The target is a ketosteroid isomerase-like enzyme from Cyanophyceae, or possibly one domain of it.

Target sequence: MNTEWQNRIQEYCEAWTTDSGCPNFDRLETFYAMDSDVVIYDSLPPLEGFTGFAQMRSIYPGLLRLTVSPNQDLQVKLLADGQVAVTAFTSHMAYRFEDGNEFKVNARHTDVWEKRNNQWLIVHEHPSTVINPSRIE

Starting minibinder: MRKLRLRLYLFAPRTWRDGERKRYVWAQVQDEDGEVLRFDAFEVDDPADKERFRRFLSKIGVDLSLEEVVREGYRIELEV

All structures and binding outcomes here are computational predictions, not measurements.

Consider Arg17Lys/Tyr24Phe as the first step. The binder's Arg17, in a loop, rests against target Ile59, and its Tyr24, on the second strand, against target Pro46. Relative to the starting design, our incumbent, predicted affinity is sharply lowered. The model cannot place this variant reliably, so both mutations are dropped without our knowing which matters.

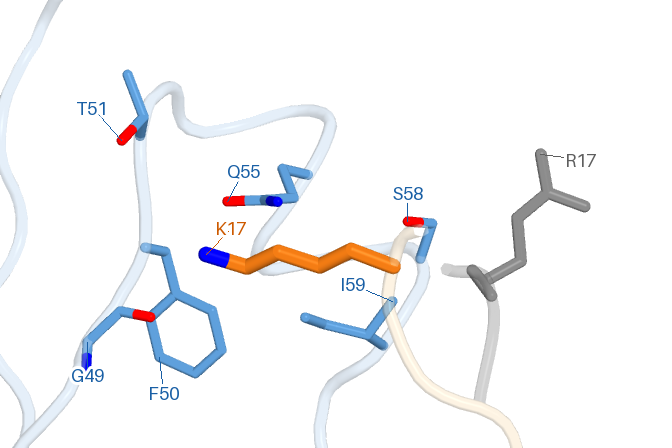
Arg17Lys overlaid on the earlier pose near target Phe50, Ser58 and Ile59, with the old side chain gray, the new one orange and target residues blue. Dashes in these pictures mark polar contacts in a single prediction; the text follows the consensus of the predictions, so the two can differ.

Next, Arg17Tyr puts a ring on the loop residue that meets target Ile59. With it in place, predicted binding stays about level, and the incumbent stands. Tyr17 packs against target Gly49 and Phe50 and hydrogen-bonds to the Gly49 backbone, but binder Lys22 loses its salt bridge to target Glu48. The gains and losses may simply cancel.

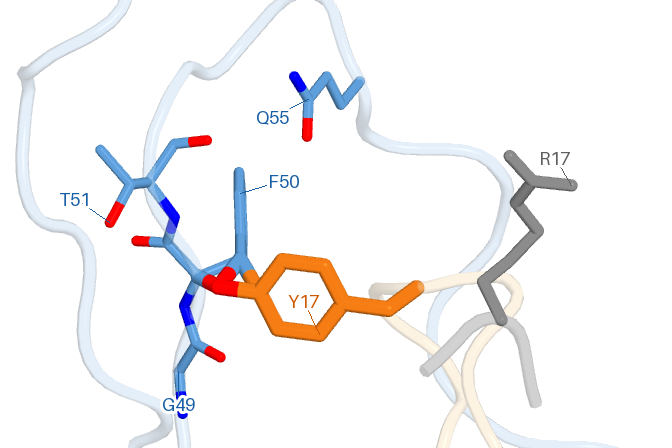
Arg17Tyr with target Gly49 and Phe50, the old binder overlaid on the new pose.

Tyr24Phe alone removes the hydroxyl from the ring lying on target Pro46. If it is introduced, the predicted verdict is severe impairment. Phe24 still meets Pro46, yet binder Glu35 loses its hold on target His92 and Lys104. The hydroxyl seems to matter, though the local contacts do not show why.

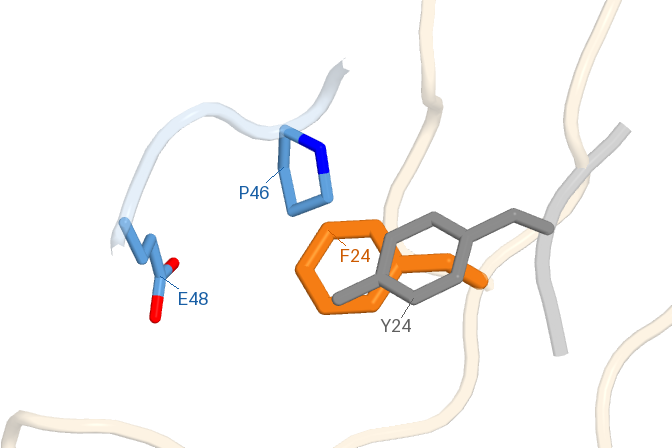
Tyr24Phe beside target Pro46 and Glu48.

Trp26Arg/Ala41Lys alters neighboring strands. Binder Trp26 lies against target Leu44, Phe97 and Phe103 and hydrogen-bonds to the Pro45 backbone, while binder Ala41, on the third strand, sits against target Pro45 and Pro46. The pair greatly decreases predicted affinity. No trustworthy pose emerges, and this step cannot separate the two effects.

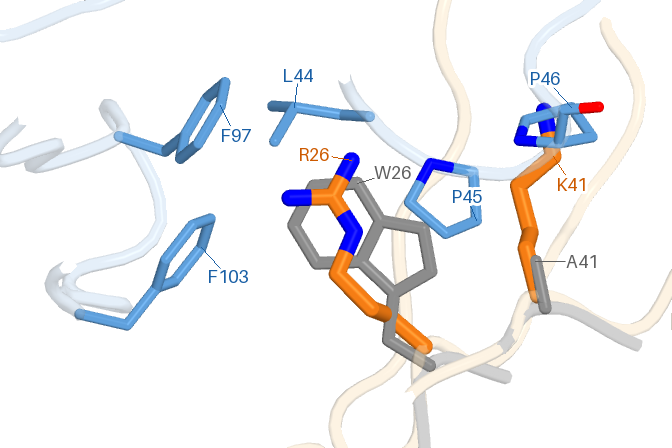
Trp26Arg/Ala41Lys overlaid on the earlier pose, with target Leu44, Pro45, Pro46 and Phe103.

Trp26Met/Glu35Asp replaces the same tryptophan and shortens a binder loop glutamate that hydrogen-bonds to target His92 and packs against His92 and Lys104. Relative to the incumbent, the modelled association is much weaker. Met26 retains only target Phe103, and Asp35 merely grazes Lys104. Both positions give up a hydrogen bond, so either could be responsible.

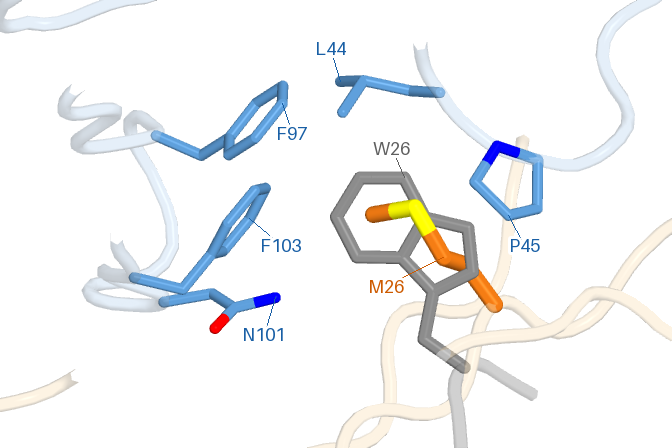
Trp26Met with target Leu44, Pro45, Phe97 and Phe103.

The Glu35Arg variant reverses the charge facing target His92 and Lys104. Its predicted affinity is far lower than the incumbent's, and its placement is uncertain. Plausibly, a positive side chain is unwelcome beside the lysine and cannot replace the carboxylate as a partner for the histidine.

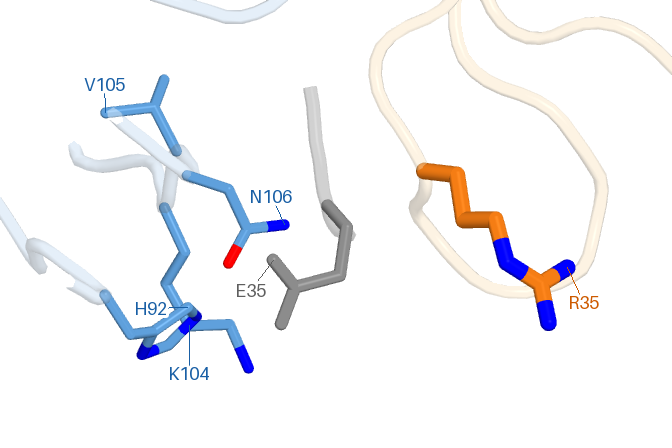
Glu35Arg overlaid on the earlier pose near target His92 and Lys104.

Now consider Leu37Phe/Ala41Met, both on the binder's third strand. Leu37 only brushes target Val130 and Asn132, whereas Ala41 sits against target Pro45 and Pro46. Predicted affinity is lowered a great deal, with no dependable pose. Added bulk could be the trouble at either site.

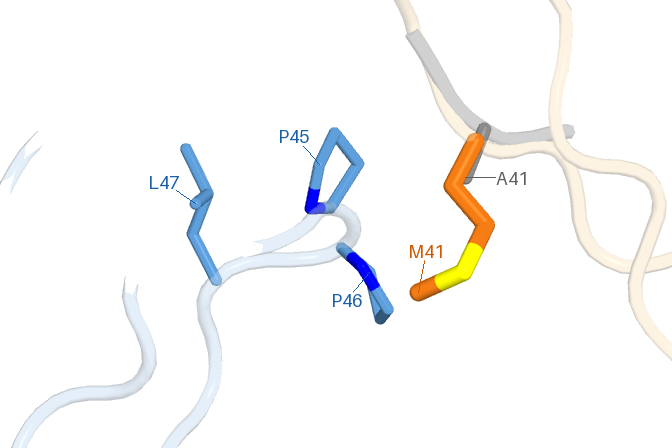
Ala41Met overlaid on the earlier pose beside target Pro45, Pro46 and Leu47.

Lys59Asp/Ile60Val changes the binder's first helix, where neither residue touches the target consistently. With these mutations in place, predicted binding falls. The pose shifts and both new residues skim target Ile136. Binder Glu35 trades target His92 for a hydrogen bond to Asn106, and the salt bridge from binder Lys22 to target Glu48 disappears. The effect appears indirect.

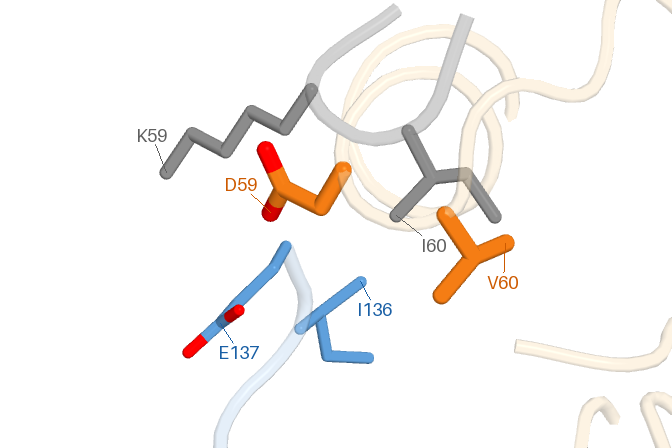
Lys59Asp/Ile60Val near target Ile136 and Glu137.

Ala41Val/Lys59Gln adds a branched side chain against target Pro45 and Pro46 and neutralizes the helix lysine, which has no regular partner on the target. The predicted verdict is major impairment, and the complex cannot be modelled with confidence. Crowding at the prolines is my suspicion, but the helix mutation is not excluded.

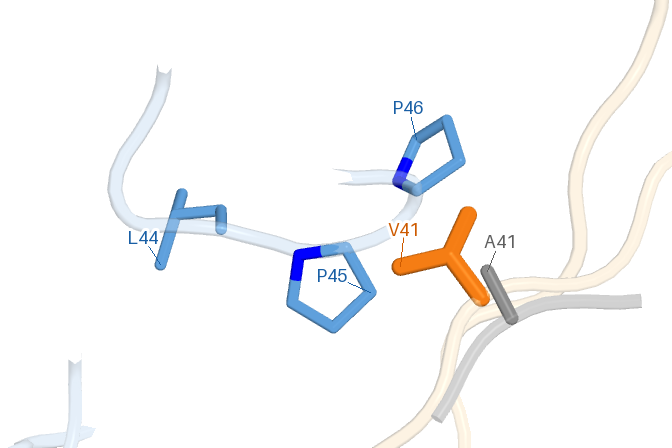
Ala41Val overlaid on the earlier pose, with target Leu44, Pro45 and Pro46.

Ala41Gln changes only the methyl group facing those two target prolines. It greatly decreases the binder's predicted affinity and leaves no convincing pose. Here the position is isolated, and the likely reading is that the strand approaches the proline rings too closely to admit a longer side chain.

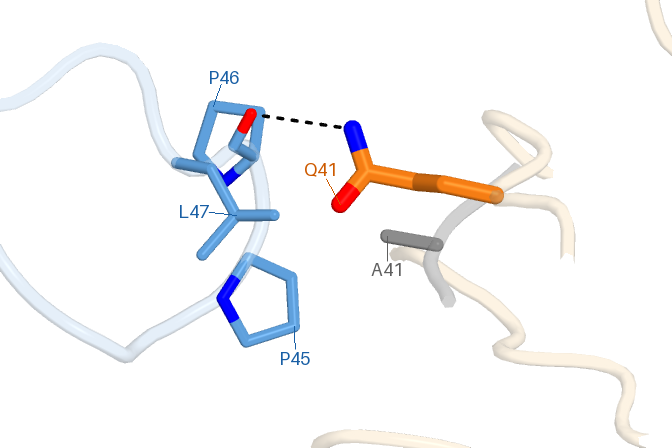
Ala41Gln beside target Pro45, Pro46 and Leu47.

Trp26Leu puts a smaller hydrophobe where the indole meets target Leu44, Phe97, Phe103 and the Pro45 backbone. Relative to the incumbent, it drastically weakens the modelled association, and the binder finds no reliable position. Hydrophobicity alone seems insufficient. Leucine, like methionine, lacks a side-chain donor for the Pro45 carbonyl.

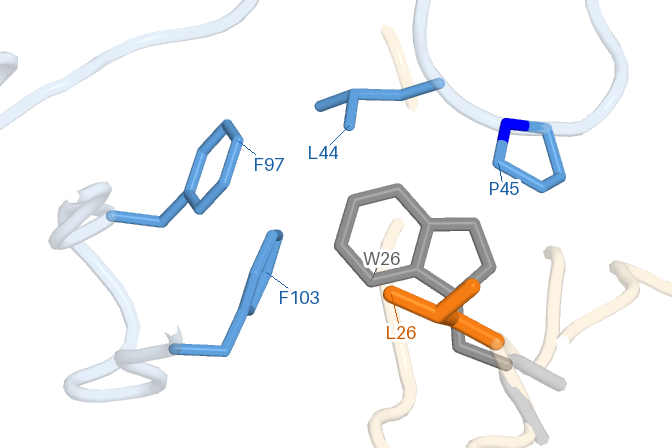
Trp26Leu overlaid on the earlier pose, with target Leu44, Pro45, Phe97 and Phe103.

The Glu35Asn variant offers a shorter, neutral amide in place of the carboxylate at target His92 and Lys104. Its predicted affinity is much lower. Asn35 makes no lasting contact, and a new hydrogen bond from binder Tyr9 to target Asn101 does not compensate. This site probably needs glutamate's reach, and perhaps its charge too.

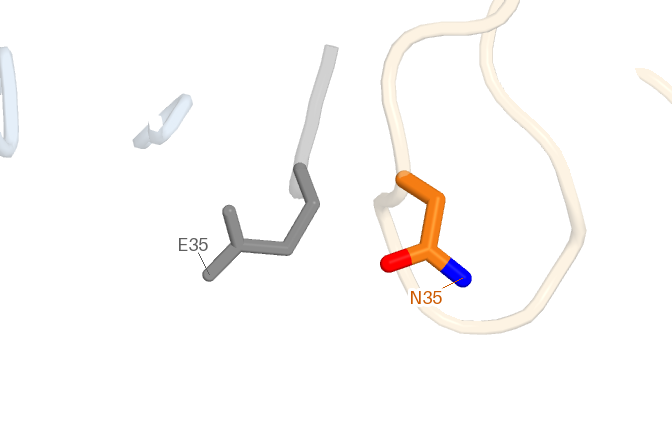
Glu35Asn, with the old binder overlaid on the new pose and no target residue near enough to draw.

Consider Asp33Asn, in the same binder loop, where the aspartate only just reaches target Lys104. Predicted affinity is lowered relative to the incumbent. Asn33 makes no consistent contact, and nearby Glu35 lets go of target His92 and Lys104. The aspartate may help hold the loop in position, or add favorable charge near the lysine.

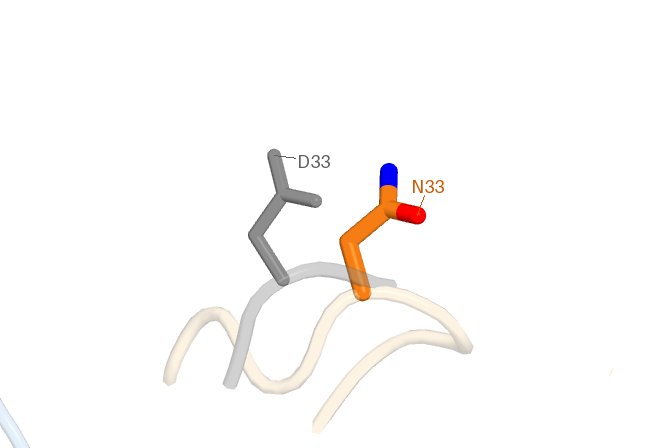
Asp33Asn, with no target residue close enough to be shown.

Ala41Leu/Ile60Phe enlarges both the residue against target Pro45 and Pro46 and a helix residue with no stable target contact. With the pair in place, predicted binding falls steeply and the pose is unresolved. That fits a shortage of room at position 41, although Phe60 could contribute.

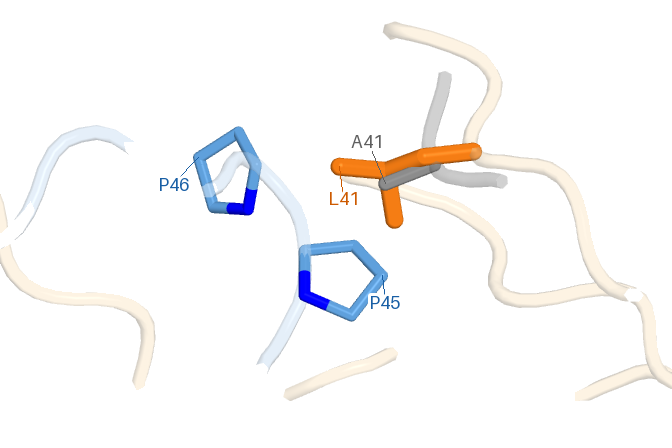
Ala41Leu against target Pro45 and Pro46.

Glu35Lys/Ala41Arg brings long, positive side chains to the binder positions facing target His92 and Lys104 and target Pro45 and Pro46, respectively. The predicted verdict is severe impairment, with no credible pose. Charge repulsion and crowding may both be at work, and the starting design remains the incumbent.

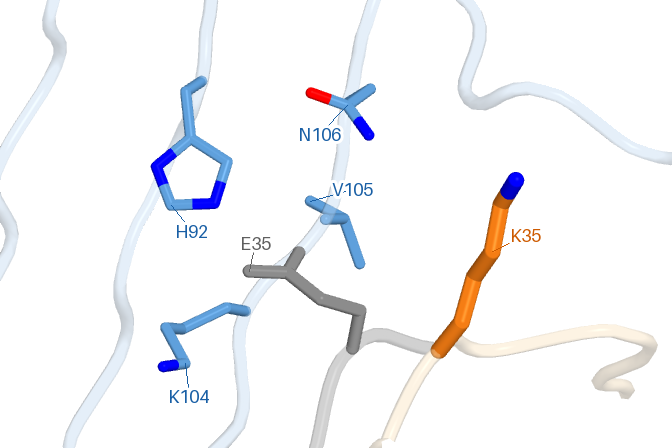
Glu35Lys overlaid on the earlier pose near target His92 and Lys104.

Trp26Arg now comes alone, replacing the indole that packs against target Leu44, Phe97 and Phe103 and bonds to the Pro45 backbone. It increases the binder's predicted affinity, and this variant becomes the incumbent. Arg26 keeps the backbone hydrogen bond while giving up the indole's packing. The pose shifts: binder Arg7 packs against target Asn101, binder Tyr9 hydrogen-bonds to it, and binder Phe11 meets target Pro46, though the Lys22 salt bridge to target Glu48 is lost. A flexible donor may let the binder settle better, which would explain why arginine differs from leucine and methionine. In hindsight, Ala41Lys looks like the liability in the earlier pairing.

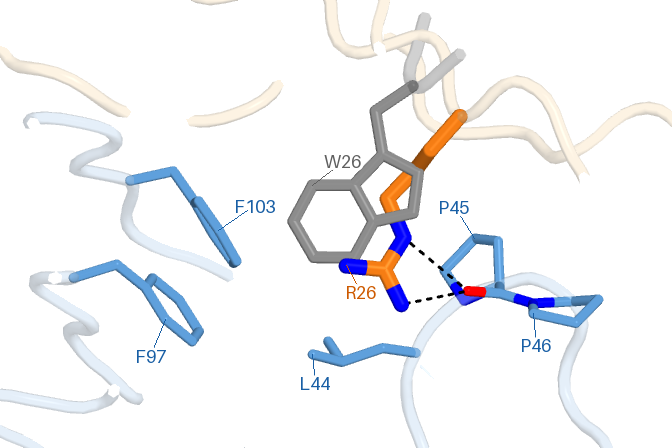
Trp26Arg with target Leu44, Pro45, Pro46, Phe97 and Phe103.

On this background, Phe39His/Ala41Ile alters the third strand. Binder Phe39 lies against target Leu44, Pro45, Phe103 and Val105, and Ala41 still meets the prolines. Relative to the incumbent, the modelled association is far weaker, and no firm pose is found. A polar ring on a nonpolar patch and extra bulk at position 41 are both plausible causes.

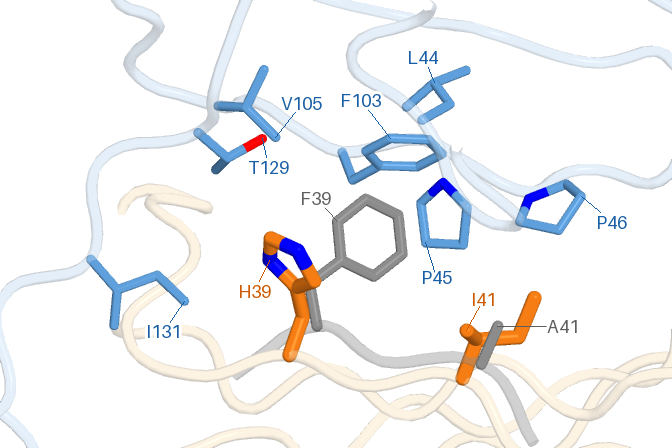
Phe39His/Ala41Ile with target Leu44, Pro45, Pro46, Phe103 and Val105.

The Phe39Ile variant keeps a hydrophobe on that patch of target Leu44, Pro45, Phe103 and Val105. Its predicted affinity is lower than the incumbent's. Ile39 reaches only Pro45, and binder Trp16 loses a backbone hydrogen bond to target Gly49. The broad phenyl ring apparently spans a surface that isoleucine cannot.

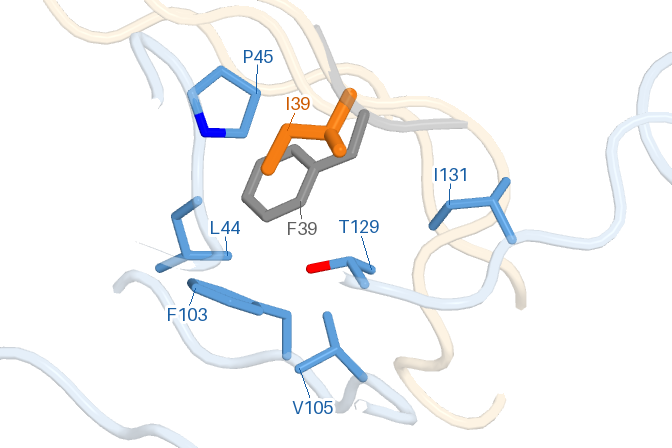
Phe39Ile with target Leu44, Pro45, Phe103 and Val105.

Consider Arg14Tyr/Gly34Leu, in two binder loops. In the incumbent, Arg14 hydrogen-bonds to target Ser58, and Gly34 makes a backbone-to-backbone hydrogen bond with target Lys104. Predicted affinity is raised, and both mutations are kept. Tyr14 packs against target Phe50, while Leu34 preserves the backbone bond and adds packing against target Glu102 and Lys104. Binder Lys22 regains its salt bridge to target Glu48, though a few contacts go, including the hydrogen bond from binder Arg7 to target Asn101. Extra nonpolar contact probably helps, but neither mutation can be credited alone.

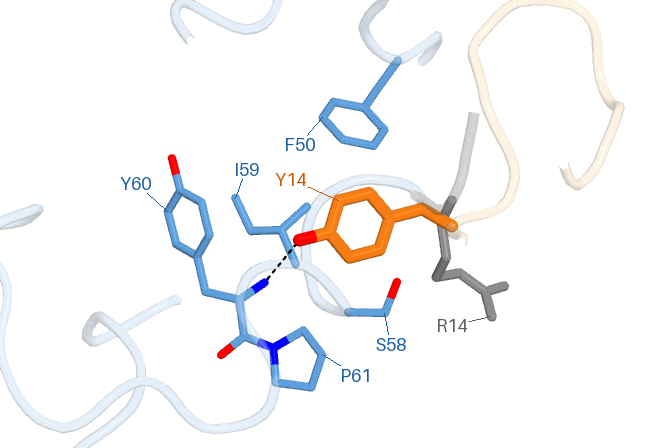
Arg14Tyr with target Phe50, Ser58 and Ile59.

The best design overall carries Arg14Tyr/Trp26Arg/Gly34Leu. It is predicted to bind far better than the starting design, with a confidently modelled interface.

Final sequence: MRKLRLRLYLFAPYTWRDGERKRYVRAQVQDEDLEVLRFDAFEVDDPADKERFRRFLSKIGVDLSLEEVVREGYRIELEV

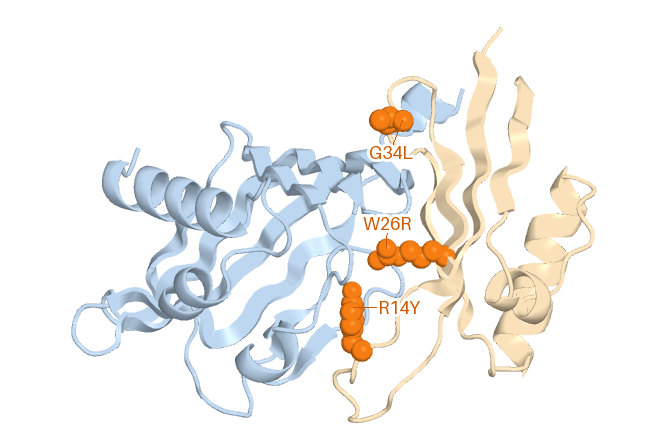
The final complex, with the target pale blue, the binder pale orange and the side chains that differ from the start as orange spheres.

The predictions favor a binder whose strands fit closely over target Leu44, Pro45 and Pro46. That means a tiny alanine at position 41, a broad phenylalanine at 39 reaching across to target Phe103 and Val105, and tyrosine at 24, which in the final model also hydrogen-bonds to target Glu48. Position 26 appears to need a donor for the Pro45 backbone, with arginine preferred to tryptophan.

Beside target His92 and Lys104, the predictions favor glutamate at binder position 35, aspartate at 33, and backbone pairing with Lys104 through positions 34 and 36. Leucine at 34 and tyrosine at 14, against target Phe50, are favored as a pair, while position 17 tolerates arginine or tyrosine. The changes to avoid are added bulk at 41, a shorter or positive residue at 35, a purely nonpolar one at 26, and loss of the hydroxyl at 24 or the phenyl ring at 39. Even the binder's helix deserves caution, since mutations away from the contact surface can shift the modelled pose.